# Tuning a minibinder against an HxlR-type protein, step by step

The starting design is a helical minibinder of 92 residues. Its second and third helices lie against strands and loops near the C-terminus of the target, an HTH hxlR-type domain-containing protein from Actinomycetes.

Target sequence: MPLRSDWSGNVCPIARGIDAVGDPWVLLILREVLAGARRFDDFKRRLDAADNVLSSRLSGMVSAGLLEARPYTTGPRPRVEYFPTRAATDALPILQAYAAWAHEHRPSENETPAFTVICGACGVASDRSEVCEHCGALLDVDHEVAWRRPGPWEGRLVTLG

Starting binder: MSFLEMVEEFYKKLDEAEDVEAAKAIKKVMLRGFDKYSDAFDERAEELMKKNPNKALEEKLREVGENMNGYQNKVFEVYFKKKYELLKKEEQ

Predicted complex (target, then binder):
Amino acid sequence: MPLRSDWSGNVCPIARGIDAVGDPWVLLILREVLAGARRFDDFKRRLDAADNVLSSRLSGMVSAGLLEARPYTTGPRPRVEYFPTRAATDALPILQAYAAWAHEHRPSENETPAFTVICGACGVASDRSEVCEHCGALLDVDHEVAWRRPGPWEGRLVTLG
Amino acid sequence: MSFLEMVEEFYKKLDEAEDVEAAKAIKKVMLRGFDKYSDAFDERAEELMKKNPNKALEEKLREVGENMNGYQNKVFEVYFKKKYELLKKEEQ
């Protein structure tokens, strides 16, 4: 069953944005690729998605210009790694906005440690999605933003890009 | 290379960094290394808990994860101090 209508031609830019990245698996793949996942098996370990769903979404994201598939390694089997494009890295504040919204409106006691956005200029935790309230730096890949993420056993700092 | 050897190599390389771009590159490599060790640990920990779930094992596994997290926090702290020092030198 299709999840949504085609809004790629909609006059509203919010609708066009939703058309491009408003799929739950696309958003979760964006989260993981920005956090360093590159290979199908990385995404499979980090996401609880069926192989065909994951394969379909990765392929669609390449076709949509969010990811670039690059051949890698010199082994006997061809393999690809998925790298974020500029369009994908520019989606980082969208993910941070989801987190900020959820912290306010959908808090969870199971979030241990709490997901935290760390400003790349000053190193201080920020509650914002786009601009650090402490020093004014942008919270994006170009300015070394980092995340502390909850993990299955403990949280960790994550490089983005 | 062991986890602790990786951490010590990071501190050695960071101390030798001559500018901010070198420090950024060293930090990036180090945090990717942490990611790989953390992913391998998480995978193995899940396998052990599925095979023999028990509370003592779970507590020990969380302690290991917490210790790894402590090393990451220290690495990030040391990086920011070095970055600040290098930025001040570039101003002079």
């Amino acid at each position: 069953m299709p999840l949504r209508s085609d809004w790629s031609g909609n006059v509203c830019p919010i609708a066009r944005g939703i058309d491009a990245v408003g799929d739950p698996w696309v958003l979760l793949i964006l989260r993981e690729v920005l956090a360093g996942a590159r290979r199908f098996d990385d995404f499979k370990r980090r996401l609880d998605a069926a192989d065909n769903v994951l394969s379909s979404r990765l392929s669609g994201m390449v076709s949509a210009g969010l990811l670039e598939a690059r051949p890698y390694t010199t082994g006997p089997r061809p393999r690809v790694e998925y790298f974020p494009t500029r369009a994908a890295t520019d989606a980082l504040p969208i993910l941070q906005a989801y987190a900020a919204w959820a912290h306010e409106h959908r808090p969870s006691e199971n979030e241990t440690p709490a997901f935290t956005v760390i400003c790349g200029a000053c190193g201080v935790a920020s509650d914002r999605s786009e601009v650090c309230e402490h020093c004014g730096a942008l919270l994006d890949v170009d300015h070394e933003v980092a995340w502390r993420r909850p993990g299955p056993w403990e949280g960790r700092l994550v490089t983005l890009g | 290379m062991s986890f602790l050897e990786m951490v010590e190599e990071f501190y050695k390389k960071l101390d030798e960094a001559e500018d901010v771009e070198a420090a950024k590159a060293i930090k990036k490599v180090m945090l990717r290394g942490f990611d790989k060790y953390s992913d391998a640990f998480d995978e193995r920990a899940e396998e052990l808990m599925k095979k023999n779930p028990n509370k003592a094992l779970e507590e020990k596994l969380r302690e290991v994860g917490e210790n790894m997290n402590g090393y990451q926090n220290k690495v990030f702290e040391v990086y920011f101090k070095k970055k600040y020092e290098l930025l001040k030198k570039e101003e002079q």

At one end of the interface, binder residues including Phe41, Asp42, Glu58 and Leu61 surround the target's Trp153, with Asp42 also forming a salt bridge to target Arg156. At the other end, the binder's Lys27, Tyr79 and Lys83 converge on target Glu144. Nearby, binder Phe76 rests on the target's strands and Phe80 on a loop.

All structures and binding effects described here are computational predictions, with no experimental measurements behind them. Each step mutates the best binder so far, called the baseline, and is judged against it.

## Step 1: L31N+A45E+F80Q

Swap in L31N+A45E+F80Q and predicted binding ends up far weaker. In the baseline, binder Leu31 touches target Thr159, Ala45 sits against target Trp153, and Phe80 covers target Gly120 and Gly123. The variant cannot be placed reliably on the target. Making three nonpolar contacts polar plausibly raises the cost of burying them, though no single mutation can be blamed.

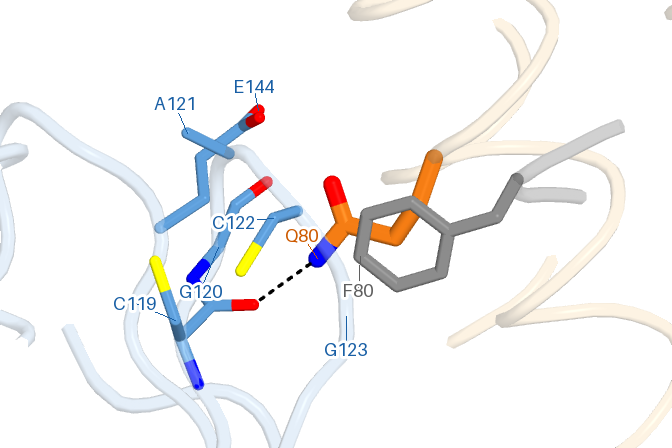
F80Q beside target residues Cys119 to Gly123 and Glu144, with the old side chain in gray, the new one in orange and the target's residues in blue. These views use one predicted model apiece and draw its polar contacts as dashes; the discussion ignores those that don't recur across predictions.

## Step 2: Y79Q

The computed outcome of Y79Q is a greatly destabilized complex. Binder Tyr79 lies against target Glu144 and hydrogen-bonds to it, whereas the glutamine variant has no dependable pose. Glutamine can also form hydrogen bonds, which suggests that the broad aromatic ring is what it fails to replace.

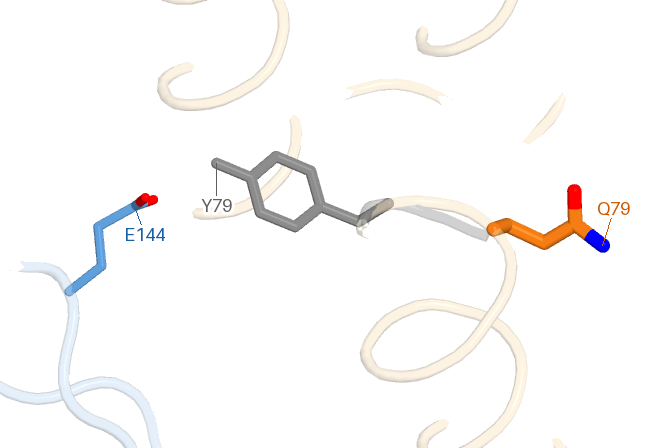
Y79Q near target Glu144, with the variant laid onto the earlier design's pose.

## Step 3: E46D+N73S+E77P

Against the target, E46D+N73S+E77P is predicted to perform better than the baseline, and all three mutations are carried forward. Binder Glu46 only grazes target Trp153, while the shorter Asp46 hydrogen-bonds to it. Binder Ser73 gives up the hydrogen bond that asparagine makes to target Arg148, and position 77 has no lasting contact before or after.

Elsewhere, binder Arg32 meets target Thr159 and binder Asp35 gains a salt bridge to target Arg46. The new bond to the tryptophan may help, but this step does not separate the three effects.

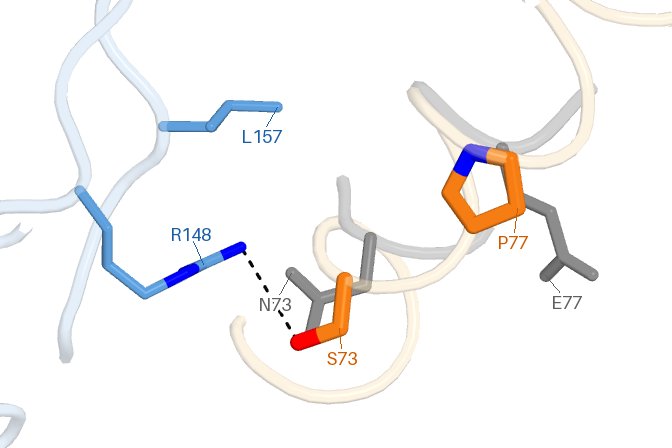
N73S and E77P with target Arg148 and Leu157.

## Step 4: K27D

For variant K27D, modelled affinity falls sharply relative to the baseline. Binder Lys27 forms a salt bridge with target Glu144, and with aspartate there, no trustworthy arrangement of the complex emerges. The likely reason is the charge reversal, which removes an attraction and puts one acid near another.

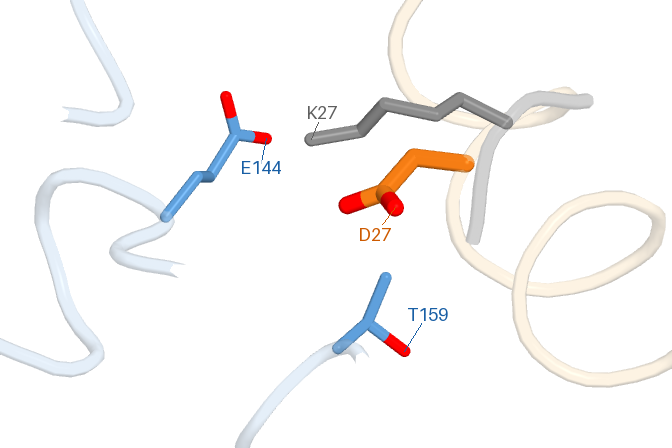
K27D with target Glu144 and Thr159.

## Step 5: D42H+L61M+R62V

D42H+L61M+R62V probably impairs binding severely, according to the prediction. All three original binder residues touch target Trp153. Asp42 also pairs with target Arg156, and Arg62 hydrogen-bonds to the backbone of target Pro152. The variant's placement is uncertain, perhaps because the tryptophan's surroundings and two polar links are disturbed at once.

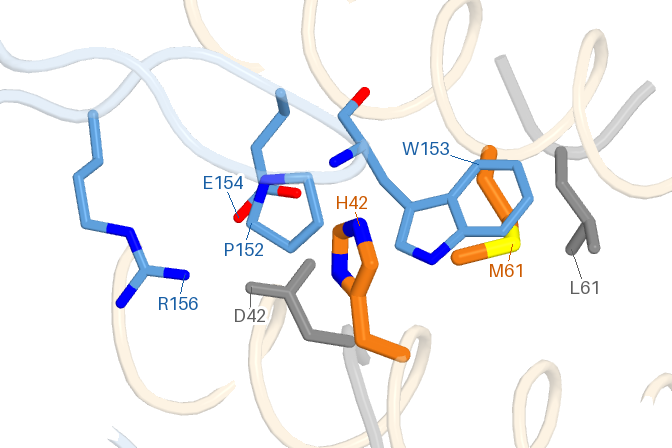
D42H and L61M laid onto the earlier design's pose, with target Pro152, Trp153, Glu154 and Arg156.

## Step 6: F41V

With F41V, the binder is expected to rank far below the baseline. Binder Phe41 presses against target Trp153, but valine makes no lasting target contact. Binder Asp35 also loses its salt bridges to target Arg46 and Arg156, and binder Ser38 its hydrogen bond to target Glu154. Being hydrophobic is apparently not enough here: the side chain must also reach the tryptophan.

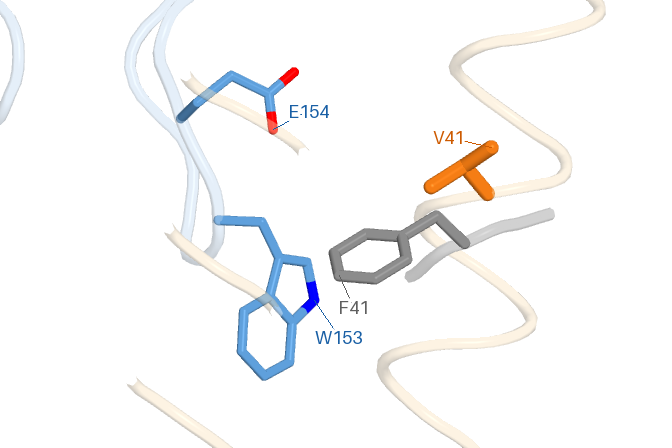
F41V with target Trp153 and Glu154.

## Step 7: S38R

Swap in S38R and the design becomes a stronger predicted binder, making it the new baseline. Binder Ser38 hydrogen-bonds to target Glu154. The longer arginine instead bonds to the backbone of target Trp153 and Gly155 and lies along target Arg156. Its guanidinium group suits backbone carbonyls, which may outweigh the cost of bringing two positive charges together.

The pose also shifts. Binder Arg62 gains a salt bridge to target Glu154, while binder Lys24 and Arg32 lose contacts, so the benefit need not be purely local.

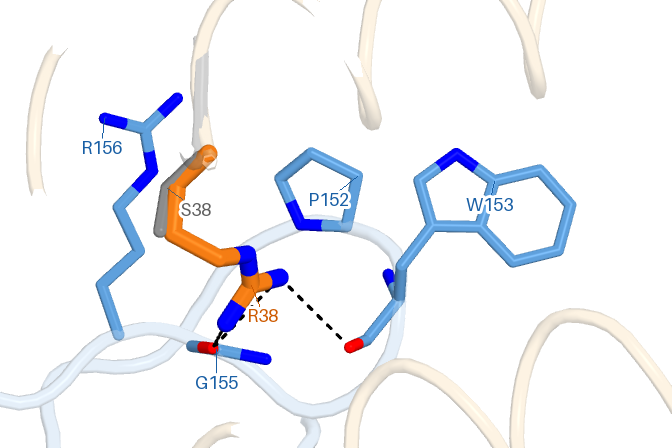
S38R with target Pro152, Trp153, Gly155 and Arg156, the old binder laid onto the new pose.

## Step 8: A56E+N69A+F80N

The predicted outcome of A56E+N69A+F80N is a much less stable complex. Binder position 56 has no steady hold on the target in either form. Binder Asn69 hydrogen-bonds to the backbone of target Glu154 and Gly155, which alanine's side chain cannot do. Binder Phe80 now covers target Ala121, His143 and Glu144, whereas Asn80 only brushes target Gly120 in a shifted pose. The losses at 69 and 80 are both plausible causes.

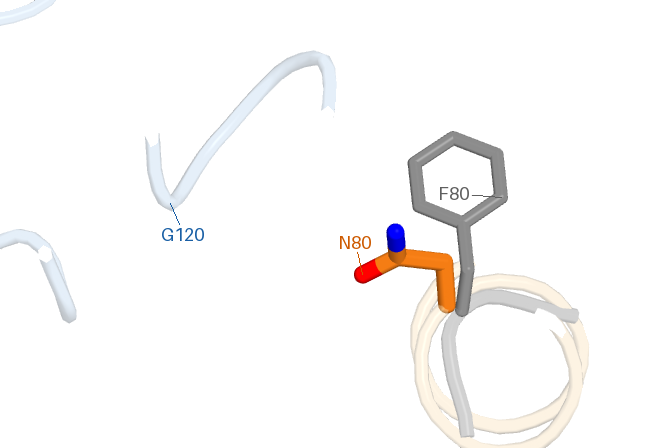
F80N near target Gly120, the old binder laid onto the new pose.

## Step 9: R38Q+G65L+P77N

Against the target, R38Q+G65L+P77N is computed to perform far worse than the baseline. Binder Gln38 keeps the backbone hydrogen bond to target Trp153 but drops the one to Gly155. Binder Pro77, which in this baseline rests on target Cys122 and Gly123, gives way to an asparagine with no stable contact.

Binder Leu65 does gain contact with target Trp153, but the pose moves and binder Asp42 loses its salt bridge to target Arg156. One added hydrophobic contact does not guarantee a better interface overall.

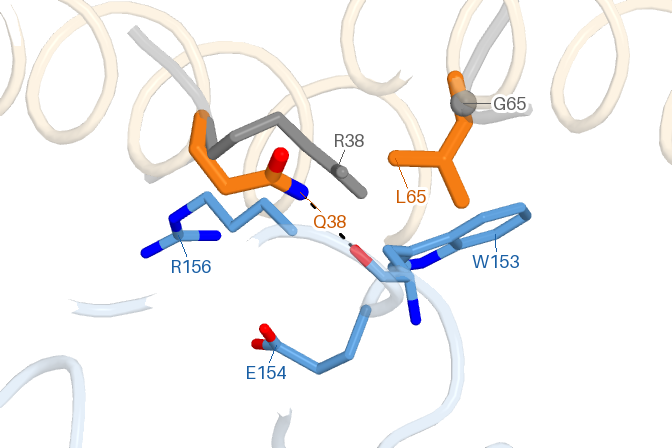
R38Q and G65L with target Trp153, Glu154 and Arg156, the old binder laid onto the new pose.

## Step 10: Y79F

For variant Y79F, predicted affinity roughly matches the baseline, so tyrosine stays. Both rings lie against target Glu144, and in this baseline binder Tyr79 no longer hydrogen-bonds to it. A contact between binder Lys27 and target Thr159 disappears at little apparent cost. Together with Y79Q, this suggests that the ring matters and the hydroxyl is dispensable.

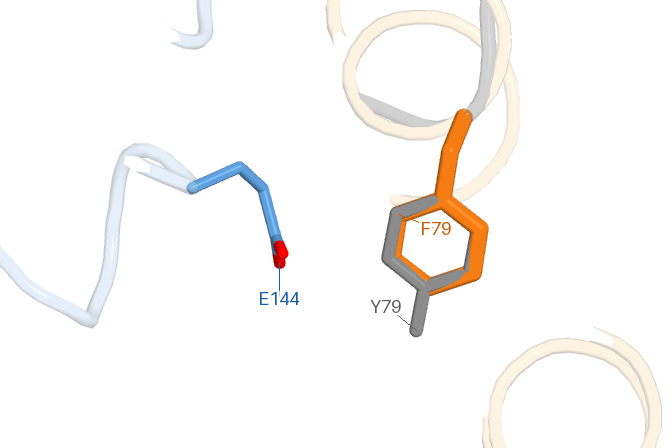
Y79F beside target Glu144.

## Step 11: F80N

F80N on its own is expected to impair binding. Binder Asn80 still touches target Ala121 but lacks phenylalanine's contacts with target His143 and Glu144, and the neighbouring binder residues Phe76 and Pro77 change their packing. A small polar amide seems a poor substitute for a ring spanning two loops. The drop is smaller than in step 8, so the other mutations there probably add to the damage.

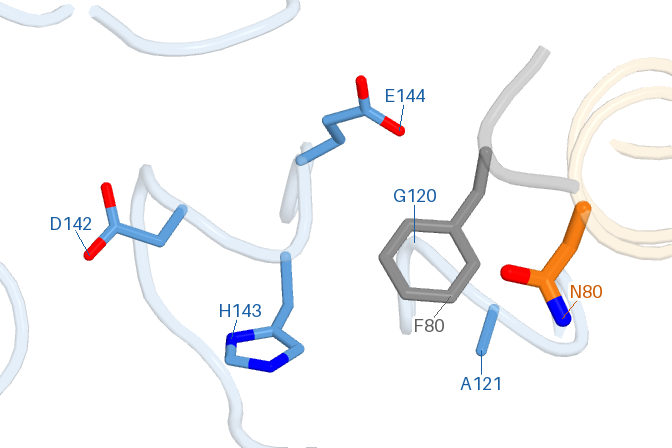
F80N with target Gly120, Ala121, Asp142, His143 and Glu144.

## Step 12: K83N

With K83N, the design ranks far below the baseline in predicted binding. Binder Lys83 forms a salt bridge with target Glu144 and a hydrogen bond to the backbone of target Asp142. Asparagine keeps neither, presumably because it lacks both the charge and the length. As with K27D, removing a positive partner of this glutamate appears costly.

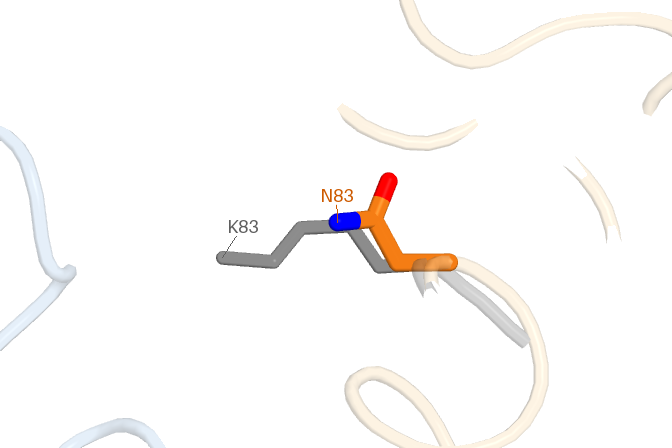
K83N, the old binder laid onto the new pose, with no target residue close enough to be drawn.

## Step 13: L61A+E66T+F80M

Swap in L61A+E66T+F80M and modelled binding ends up much weaker. In the baseline, binder Leu61 flanks target Trp153, Glu66 pairs with target Arg148, and Phe80 spans target Ala121, His143 and Glu144. No reliable pose is found for the variant. It shortens a hydrophobic side chain, removes a charge and replaces a flat ring with a flexible chain, and any of these could contribute.

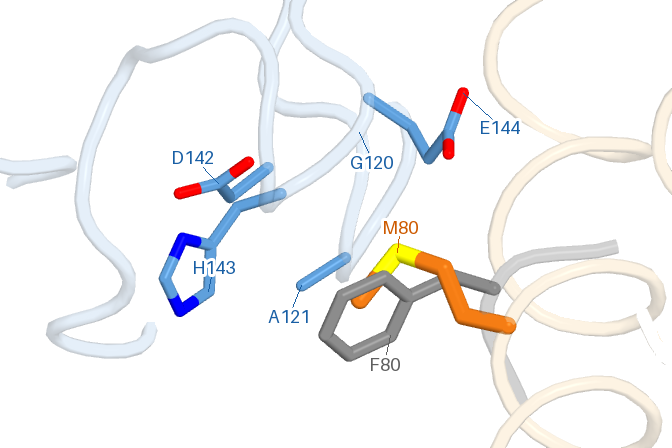
F80M laid onto the earlier design's pose, with target Gly120, Ala121 and Asp142 to Glu144.

## Step 14: E58V

The modelled outcome of E58V is a strongly destabilized complex. Binder Glu58 lies against target Trp153, which valine scarcely reaches. The hydrogen bond from binder Asp46 to that tryptophan also goes, as does the salt bridge from binder Glu66 to target Arg148. Glutamate's methylene groups can supply packing surface, so reach may count for more here than overall hydrophobicity.

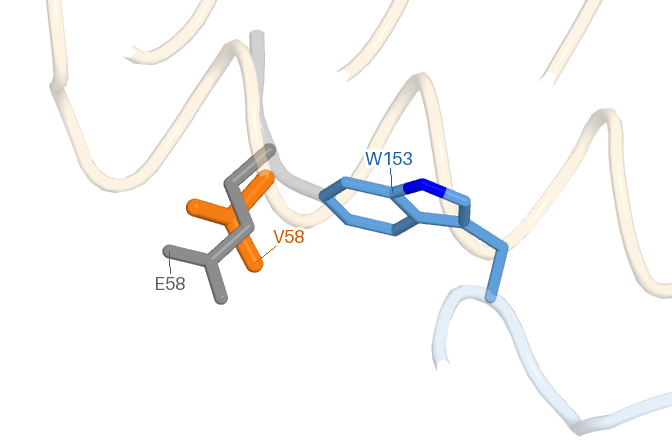
E58V near target Trp153, the old binder laid onto the new pose.

## Step 15: D42Q

Against the target, D42Q is predicted to fare far worse than the baseline. Binder Asp42 touches target Trp153 and forms a salt bridge with target Arg156, while the glutamine variant has no well-defined placement. Loss of the negative charge is a reasonable explanation and fits the histidine-containing variant of step 5, although both replacements are also larger.

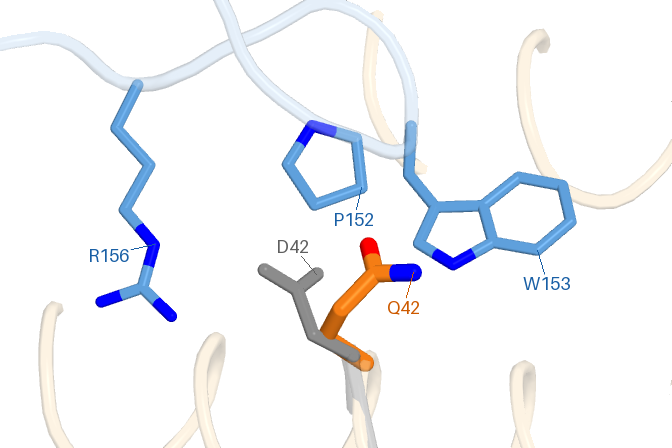
D42Q laid onto the earlier design's pose, with target Pro152, Trp153 and Arg156.

## Step 16: P77A

For variant P77A, computed affinity drops steeply from the baseline. Binder Pro77 nestles against target Cys122 and Gly123, whereas alanine makes no persistent contact. Binder Gln72 and Ser73 gain hydrogen bonds, but Glu66 loses its salt bridge to target Arg148. Alanine usually suits a helix better, so proline's advantage may come from its ring fitting the loop or from its effect on local helix shape.

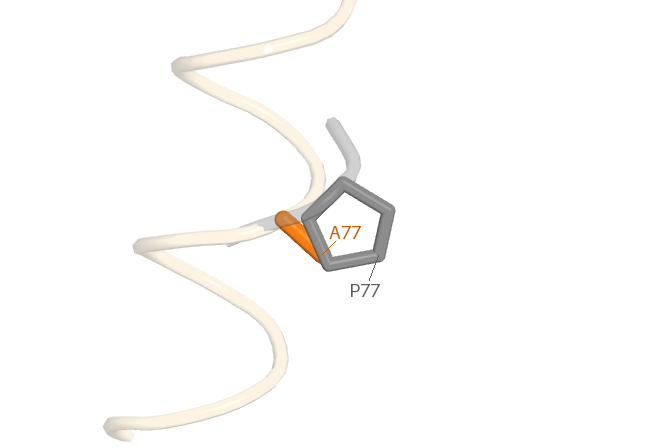
P77A, the old binder laid onto the new pose, with no target residue near enough to appear.

## Step 17: F76L

F76L is predicted to improve binding and joins the baseline. Binder Phe76 contacts target Ile118, Gly120, Ala146, Leu157 and Thr159. Leucine keeps Ile118, Gly120 and Ala146, and binder Lys27 also loses touch with target Thr159. The contacts alone do not explain the gain, though a smaller hydrophobic side chain may fit with less strain.

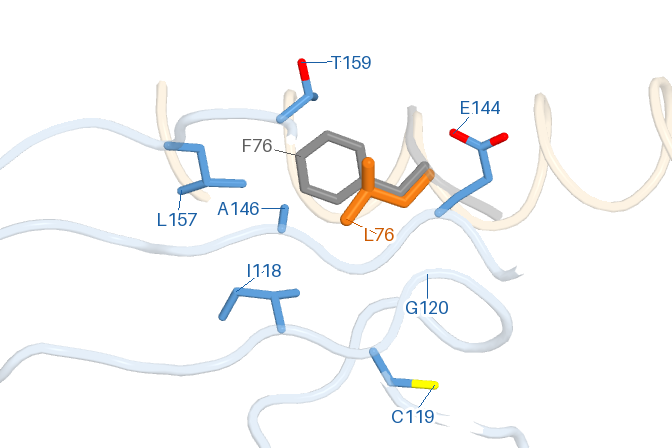
F76L among target residues including Ile118, Gly120, Ala146, Leu157 and Thr159.

## Step 18: E66M+S73N+L76F

With E66M+S73N+L76F, the binder is expected to rank far below the baseline. Restoring binder Asn73 and Phe76 brings back a hydrogen bond to target Arg148 and a contact with target Leu157, respectively. Binder Met66 touches target Glu154 but cannot keep glutamate's salt bridge to target Arg148.

The pose shifts, and binder Arg38 loses its bond to the backbone of target Trp153. Undoing F76L and removing the salt bridge may both contribute, but their shares are unknown.

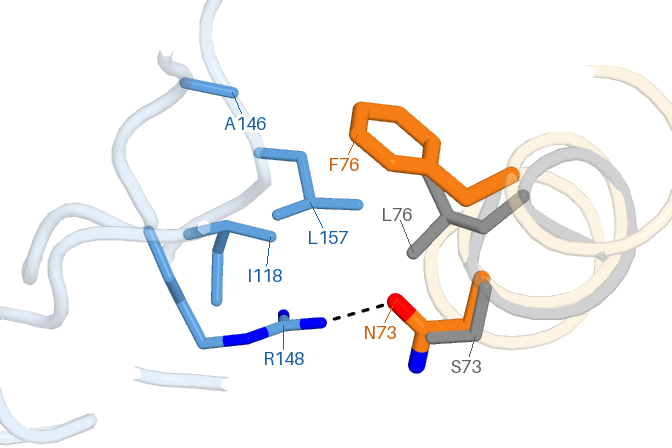
L76F and S73N with target Ile118, Ala146, Arg148 and Leu157, the old binder laid onto the new pose.

## The resulting design

The best design comes from step 17 and carries S38R+E46D+N73S+F76L+E77P. It is predicted to bind far better than the starting design, and its interface is modelled with confidence.

Final binder: MSFLEMVEEFYKKLDEAEDVEAAKAIKKVMLRGFDKYRDAFDERADELMKKNPNKALEEKLREVGENMNGYQSKVLPVYFKKKYELLKKEEQ

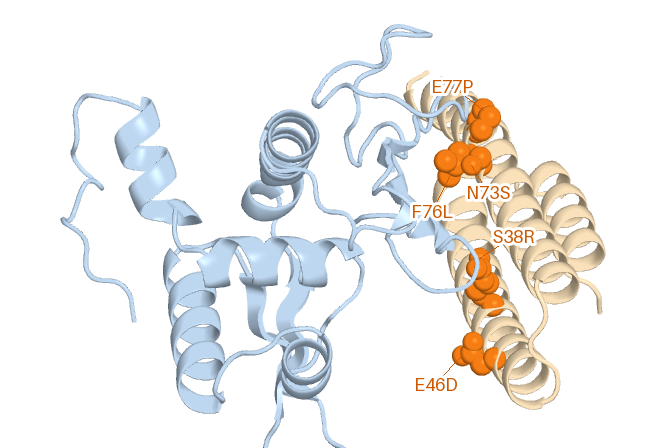
The whole final complex, with the target in pale blue, the binder in pale orange and the side chains that differ from the start as orange spheres.

## What this target wants from a binder

Around target Trp153, the predictions favor side chains long enough to reach the ring: binder Phe41 and Glu58 both fare much better than valine. They also favor binder Asp42 as a partner for target Arg156, and Arg38 as a hydrogen-bond donor to the target loop's backbone. Binder Asp46, Leu61, Arg62, Glu66 and Asn69 add contacts in this region, but none is tested alone.

Around target Glu144, the predictions favor long, positive side chains at binder positions 27 and 83, and an aromatic ring at 79, either tyrosine or phenylalanine. Over the adjoining strands and loops, they prefer nonpolar binder residues of particular shapes: leucine at 76, proline at 77 and phenylalanine at 80.

They argue against removing or reversing the charges that pair with target Glu144 and Arg156, shortening the side chains at binder positions 41 and 58, and replacing the interface rings at 79 and 80 with polar amides.